User: What surface does this minibinder cover on its target, a four helix bundle protein from the FCB group?

Target: MGILLWFGMVLRAYARRLQVHEVAVEVAVQTARLSRQLSGPGAAPRSDQLVRAALSISSNIAEACGQGTVPEFRRFLQYARGSAQETLTQLRIAAALDPAHAPSAHAIEGRVALIIKLLGRLIAHPPPPPDS

Starting binder: SSEEEIKAQDRENIEILKKLKAIFERFLELLQELLQLYIEANNDKDMIAQIKKQQKRARAFYAGAQAQEDALEGML

Model: Its two helices cover a long helical face, with nonpolar target residues such as Leu11, Leu18, Val29 and Leu55 alongside charged ones such as Arg36, Arg52 and Glu63. All structures and binding effects here are predictions, and experiments might show otherwise. Each variant is compared with the reference, the best binder up to that point.

User: What does Ile23→Val + Leu30→Val do to the starting binder?

Model: In its first helix, Ile23 touches target Leu18 and His21, and Leu30 touches target Ala28 and Val29. The pair is predicted to be neutral. Val23 meets target Glu22 and Val30 keeps target Val29, so shorter nonpolar side chains seem tolerable.

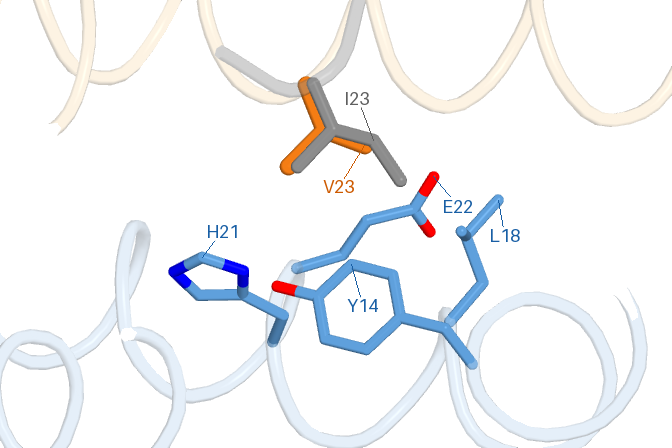
Ile23→Val, with the old side chain gray, the new one orange, and target Tyr14, Leu18, His21 and Glu22 blue. Here and below, any dashes link polar atoms that lie close in one sampled model; the text follows the consensus of the predictions, so the two can differ.

User: And Leu20→Ile + Phe61→Gln?

Model: Binder Leu20 rests on target Tyr14, while Phe61, in the second helix, covers target Ala62, Glu63 and Gly66. This variant scores about level with the reference. Ile20 adds target Leu18 and Gln61 hydrogen-bonds to target Tyr14, perhaps offsetting the lost ring contacts.

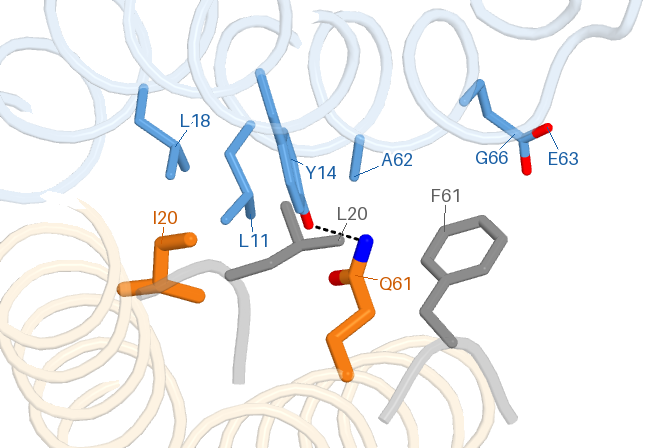
Leu20→Ile + Phe61→Gln with target Tyr14, Leu18, Ala62 and Glu63.

User: What about Ile23→Val + Leu30→Phe?

Model: Binder Ile23 again starts against target Leu18 and His21, and Leu30 against target Ala28 and Val29. The variant is predicted to bind worse, and its placement is uncertain. Since Val23 is tolerated alongside Val30, the bulky ring is the likelier cause.

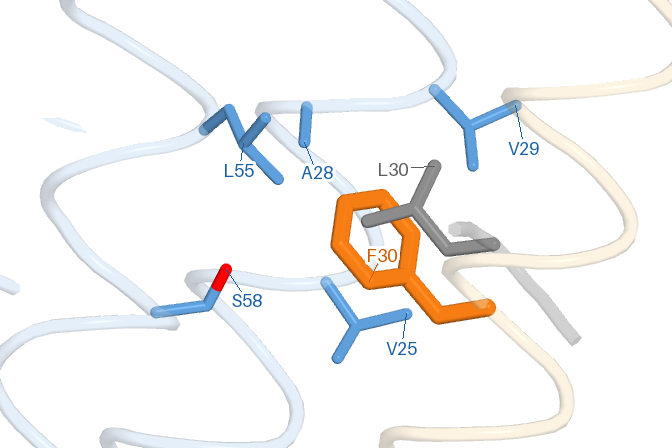
Leu30→Phe with target Val25, Ala28 and Val29.

User: How does Leu20→Ala + Asp46→Ala fare?

Model: Leu20 contacts target Tyr14, and Asp46, in the second helix, only grazes target Arg52. Binding is predicted to be weaker, with no reliable structure to inspect. Alanine may be too small at position 20, though the two effects cannot be separated.

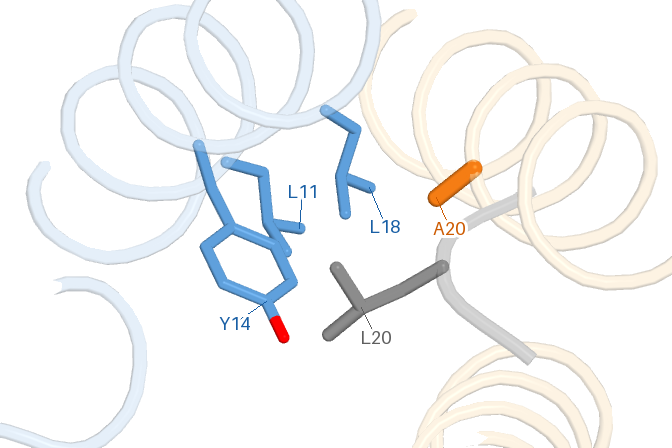
Leu20→Ala with target Leu11, Tyr14 and Leu18.

User: What happens with Phe27→Ile?

Model: Phe27, in the first helix, lies against target Leu55, Ser58 and Ser59. The substitution is predicted to boost binding greatly and enters the reference. The binder shifts: Ile27 sits against target His21 and Glu22, binder Gln9 reaches target Leu4, and binder Glu12 forms a salt bridge with target Arg12. The compact, branched side chain probably lets the whole helix settle more favorably.

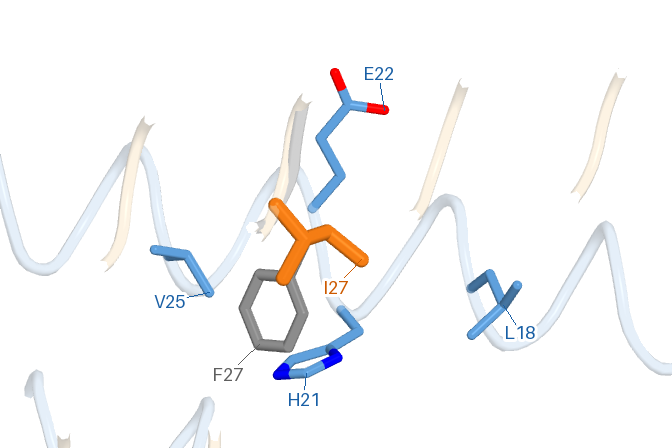
Phe27→Ile with target Leu18, His21, Glu22 and Val25, the old binder overlaid on the new pose.

User: And Glu40→Asp + Gln50→Ser?

Model: Glu40 now forms a salt bridge with target Arg36, while Gln50 touches target Leu55 and hydrogen-bonds to target Ser59. Predicted binding is essentially unchanged. Ser50 keeps the hydrogen bond, but the shorter Asp40 hardly reaches the arginine, suggesting that bridge is dispensable.

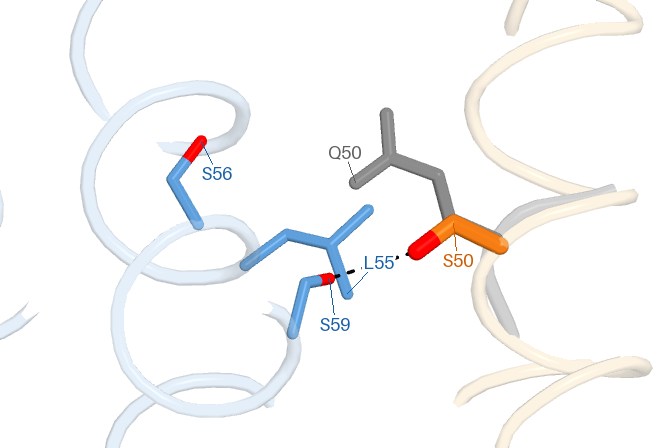
Gln50→Ser with target Leu55, Ser56 and Ser59.

User: What does Asn13→Arg + Leu37→Arg do?

Model: Along the first helix, Asn13 meets target Leu11, and Leu37 meets target Ala32 and Arg33. The variant scores far below the reference. Both arginines make only glancing contact, and binder Glu40 loses its salt bridge. Positive charge plausibly suits neither the nonpolar patch around target Leu11 nor the neighborhood of target Arg33 and Arg36.

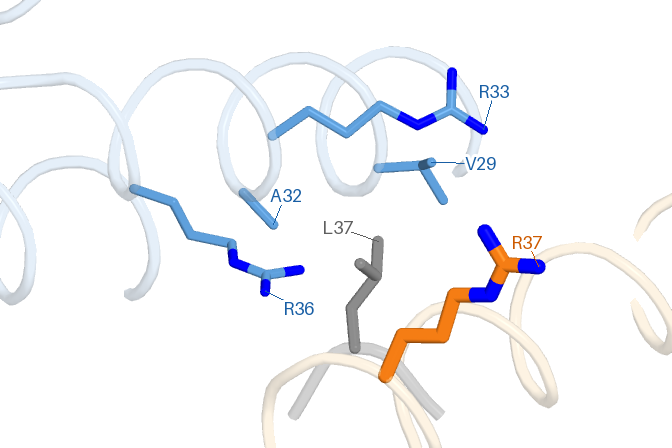
Leu37→Arg with target Ala32, Arg33 and Arg36.

User: How about Asn13→Gly + Phe24→Arg?

Model: Asn13 touches target Leu11, and Phe24 leans on target Tyr14 and Leu18. Together they are predicted to diminish binding when replaced this way. Gly13 scarcely reaches the target, while Arg24 hydrogen-bonds to target His21 but leaves the tyrosine. Lost aromatic packing or a helix loosened by glycine could be responsible.

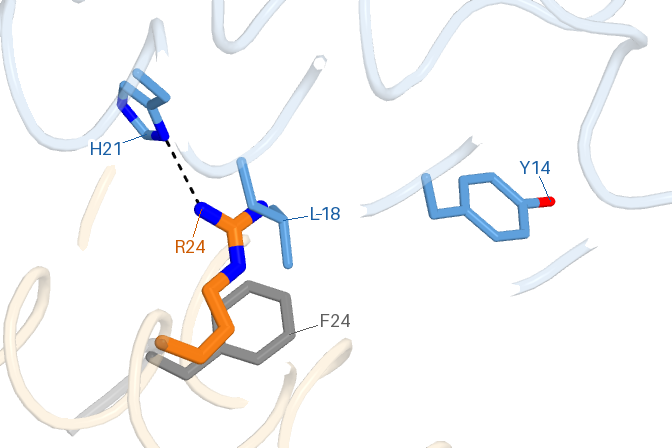
Phe24→Arg with target Tyr14, Leu18 and His21.

User: And Glu5→Met?

Model: Glu5, near the binder's amino terminus, has no lasting target contact. The substitution is predicted to be neutral. Met5 touches target Met1, a loop residue that may be too mobile to offer much.

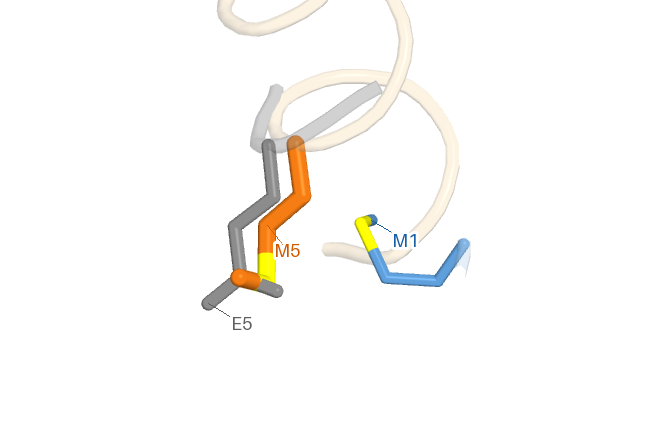
Glu5→Met with target Met1.

User: What comes of Leu37→Val + Tyr38→Arg?

Model: Leu37 contacts target Ala32 and Arg33, while Tyr38 rests on target Val51 and hydrogen-bonds to its backbone. This variant is predicted to bind more weakly. Val37 retains only the alanine, and Arg38 touches the valine without the hydrogen bond. Shorter reach or the added charge may account for it.

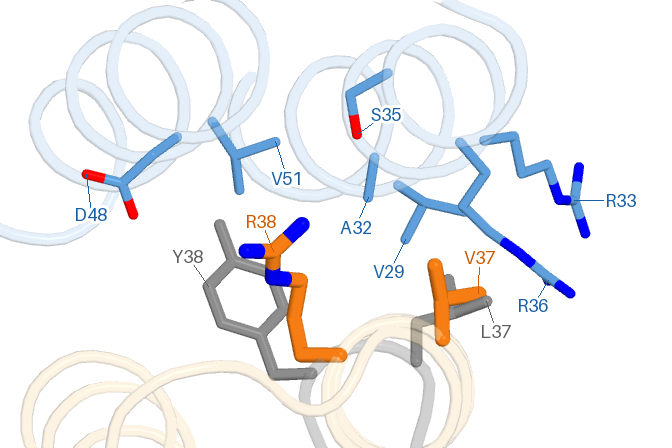
Leu37→Val + Tyr38→Arg with target Ala32, Arg33, Arg36 and Val51.

User: What about Ile27→Met + Phe61→Tyr?

Model: Ile27 sits against target His21 and Glu22, and Phe61 against target Tyr14. The combination is predicted to be deleterious. Met27 keeps the same partners, but Tyr61 only brushes target Tyr14, which also loses binder Phe24. Looser packing there, or methionine's flexibility, may be the cost.

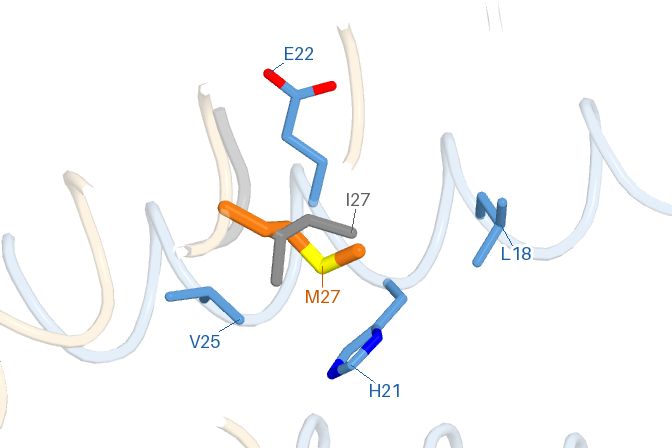
Ile27→Met with target Leu18, His21, Glu22 and Val25.

User: How does Asp10→Ile + Leu20→Ile compare?

Model: Asp10 hardly reaches target Leu4, and Leu20 touches target Tyr14 and Ala15. The variant is predicted to bind better and becomes the reference. Ile10 settles on target Leu4, while Ile20 spans target Leu11, Tyr14, Ala15 and Leu18. Both plausibly bury more nonpolar surface, though neither can take the credit alone.

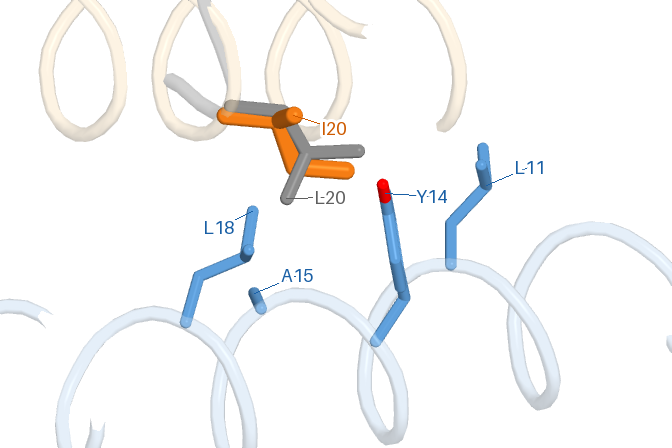
Leu20→Ile with target Leu11, Tyr14, Ala15 and Leu18.

User: And Gln9→Val + Ile20→Tyr?

Model: Gln9 contacts target Met1, Leu4 and Leu5, and Ile20 occupies the patch just described. The pair scores below the reference. Both new residues keep those partners, and Tyr20 adds hydrogen bonds to the target backbone at Leu11 and Ala15. However, binder Ile23 and Phe24 lose target Gln19 and Tyr14 respectively, so the large ring may displace its neighbors.

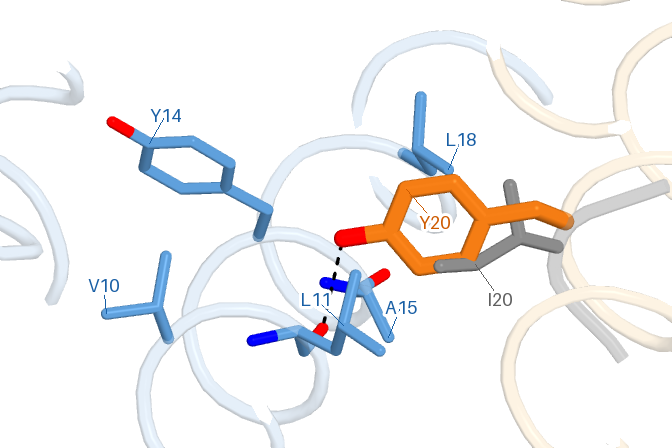
Ile20→Tyr with target Leu11, Tyr14, Ala15 and Leu18.

User: What does Glu40→Trp + Met47→Tyr do?

Model: Glu40 pairs with target Arg36, and Met47, in the second helix, covers target Val51, Arg52 and Leu55. Predicted binding stays about the same. Trp40 merely skims the arginine, Tyr47 gives up the valine, and binder Asp44 loses its salt bridge to target Arg52. The contacts do not explain why these losses are tolerated.

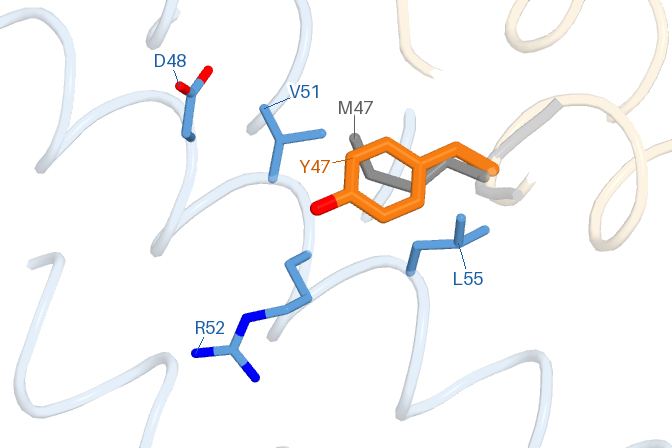
Met47→Tyr with target Val51, Arg52 and Leu55.

User: How about Leu37→Met + Gln50→Phe?

Model: Leu37 lies against target Ala32, Arg33 and Arg36, while Gln50 touches target Leu55 and hydrogen-bonds to target Ser59. The variant is predicted to bind worse. Met37 loses target Arg36, and Phe50 keeps both neighbors but cannot form the hydrogen bond. Either loss could matter.

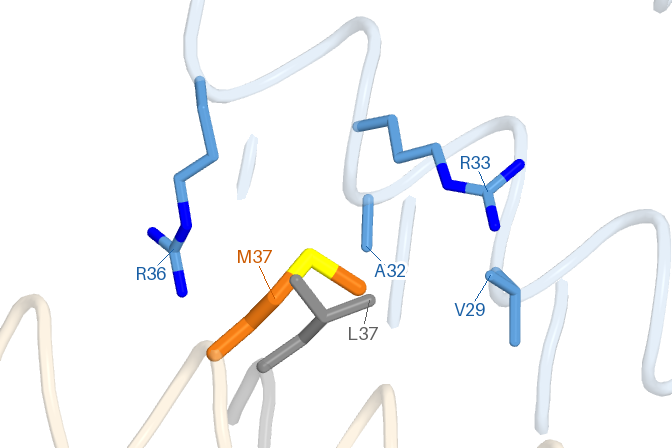
Leu37→Met with target Ala32, Arg33 and Arg36.

User: And Tyr38→Val + Phe61→Gln?

Model: Tyr38 contacts target Ala32, Val51 and Leu55, with a hydrogen bond to the valine's backbone, while Phe61 now only grazes target Tyr14. This variant is predicted to bind more tightly and is the new reference. Val38 makes little contact, but Gln61 hydrogen-bonds to target Tyr14. Binder Asn42 also gains a hydrogen bond to target Asp48, and binder Asp46 a salt bridge to target Arg52. Removing the ring at 38 may let these polar groups approach, although its effect is not isolated.

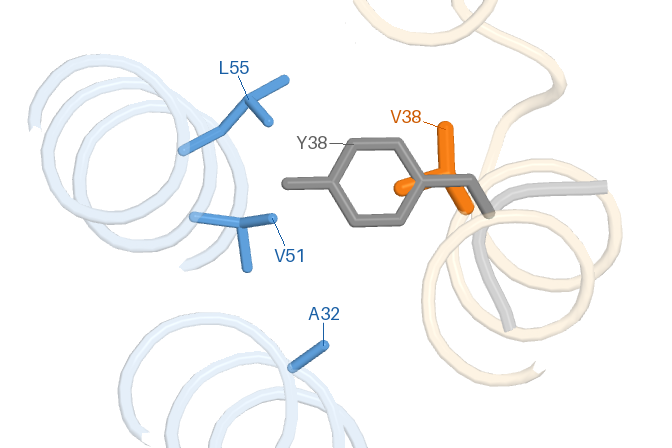
Tyr38→Val with target Ala32, Val51 and Leu55.

User: What happens with Ile10→Trp?

Model: Ile10 rests on target Leu4. The substitution is predicted to be neutral. Trp10 keeps the same partner, with gains and losses elsewhere, so extra bulk seems to add little.

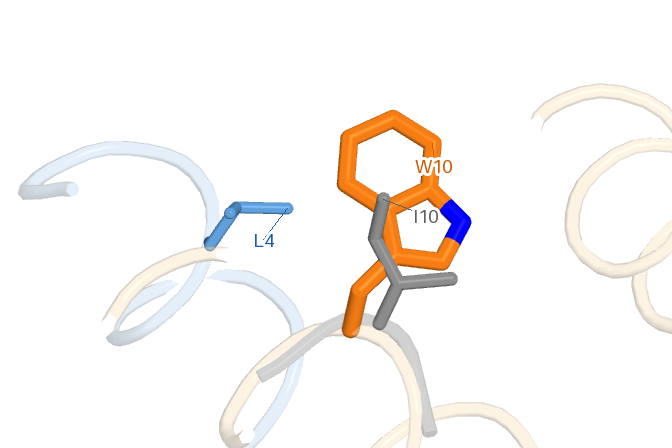
Ile10→Trp with target Leu4.

User: And Gln50→Arg?

Model: Gln50 touches target Leu55 and hydrogen-bonds to target Ser59. The variant scores roughly even with the reference. Arg50 keeps the leucine and bonds to target Ser56 instead, apparently an equal trade.

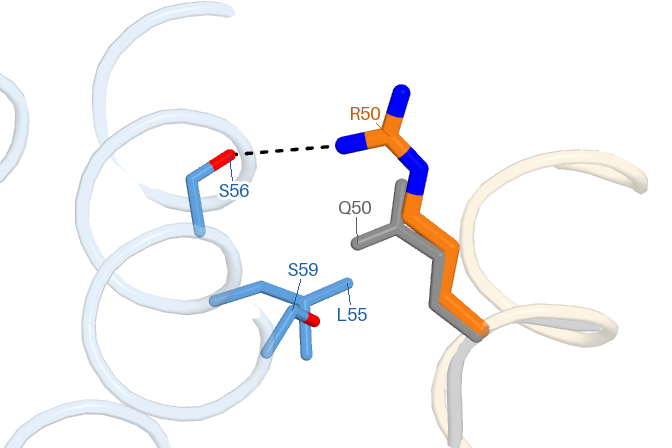
Gln50→Arg with target Leu55, Ser56 and Ser59.

User: Which design ranks highest overall?

Model: The one carrying Asp10→Ile + Leu20→Ile + Phe27→Ile + Tyr38→Val + Phe61→Gln. It is predicted to bind far better than the start, with a confidently modelled interface.

Its sequence: SSEEEIKAQIRENIEILKKIKAIFERILELLQELLQLVIEANNDKDMIAQIKKQQKRARAQYAGAQAQEDALEGML

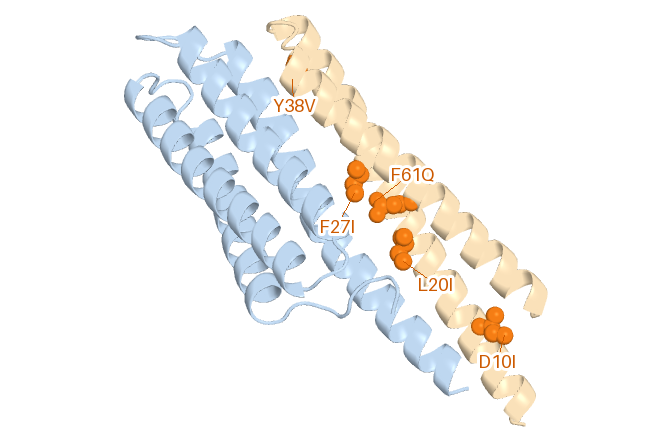
The final complex, with the target pale blue, the binder pale orange and side chains that differ from the start as orange spheres.

User: So what does this target want from a binder?

Model: The predictions favor a nonpolar stripe along the binder's first helix. Isoleucine at 27, against target His21 and Glu22, has the clearest support. Around it, they favor a hydrophobic residue at 10 for target Leu4, isoleucine at 20 and phenylalanine at 24 for target Tyr14 and Leu18, and leucine at 37 for target Ala32.

Farther along the binder, they favor a small valine at 38 together with glutamine at 61, and a side chain at 50 that can hydrogen-bond to target Ser56 or Ser59. Binder positions 5, 40 and 47 appear permissive.

They disfavor variants with arginine at 13, 24, 37 or 38, glycine at 13, alanine or tyrosine at 20, or phenylalanine at 27, 30 or 50. Apart from position 27, those warnings come from paired substitutions, so the blame on any one residue is tentative.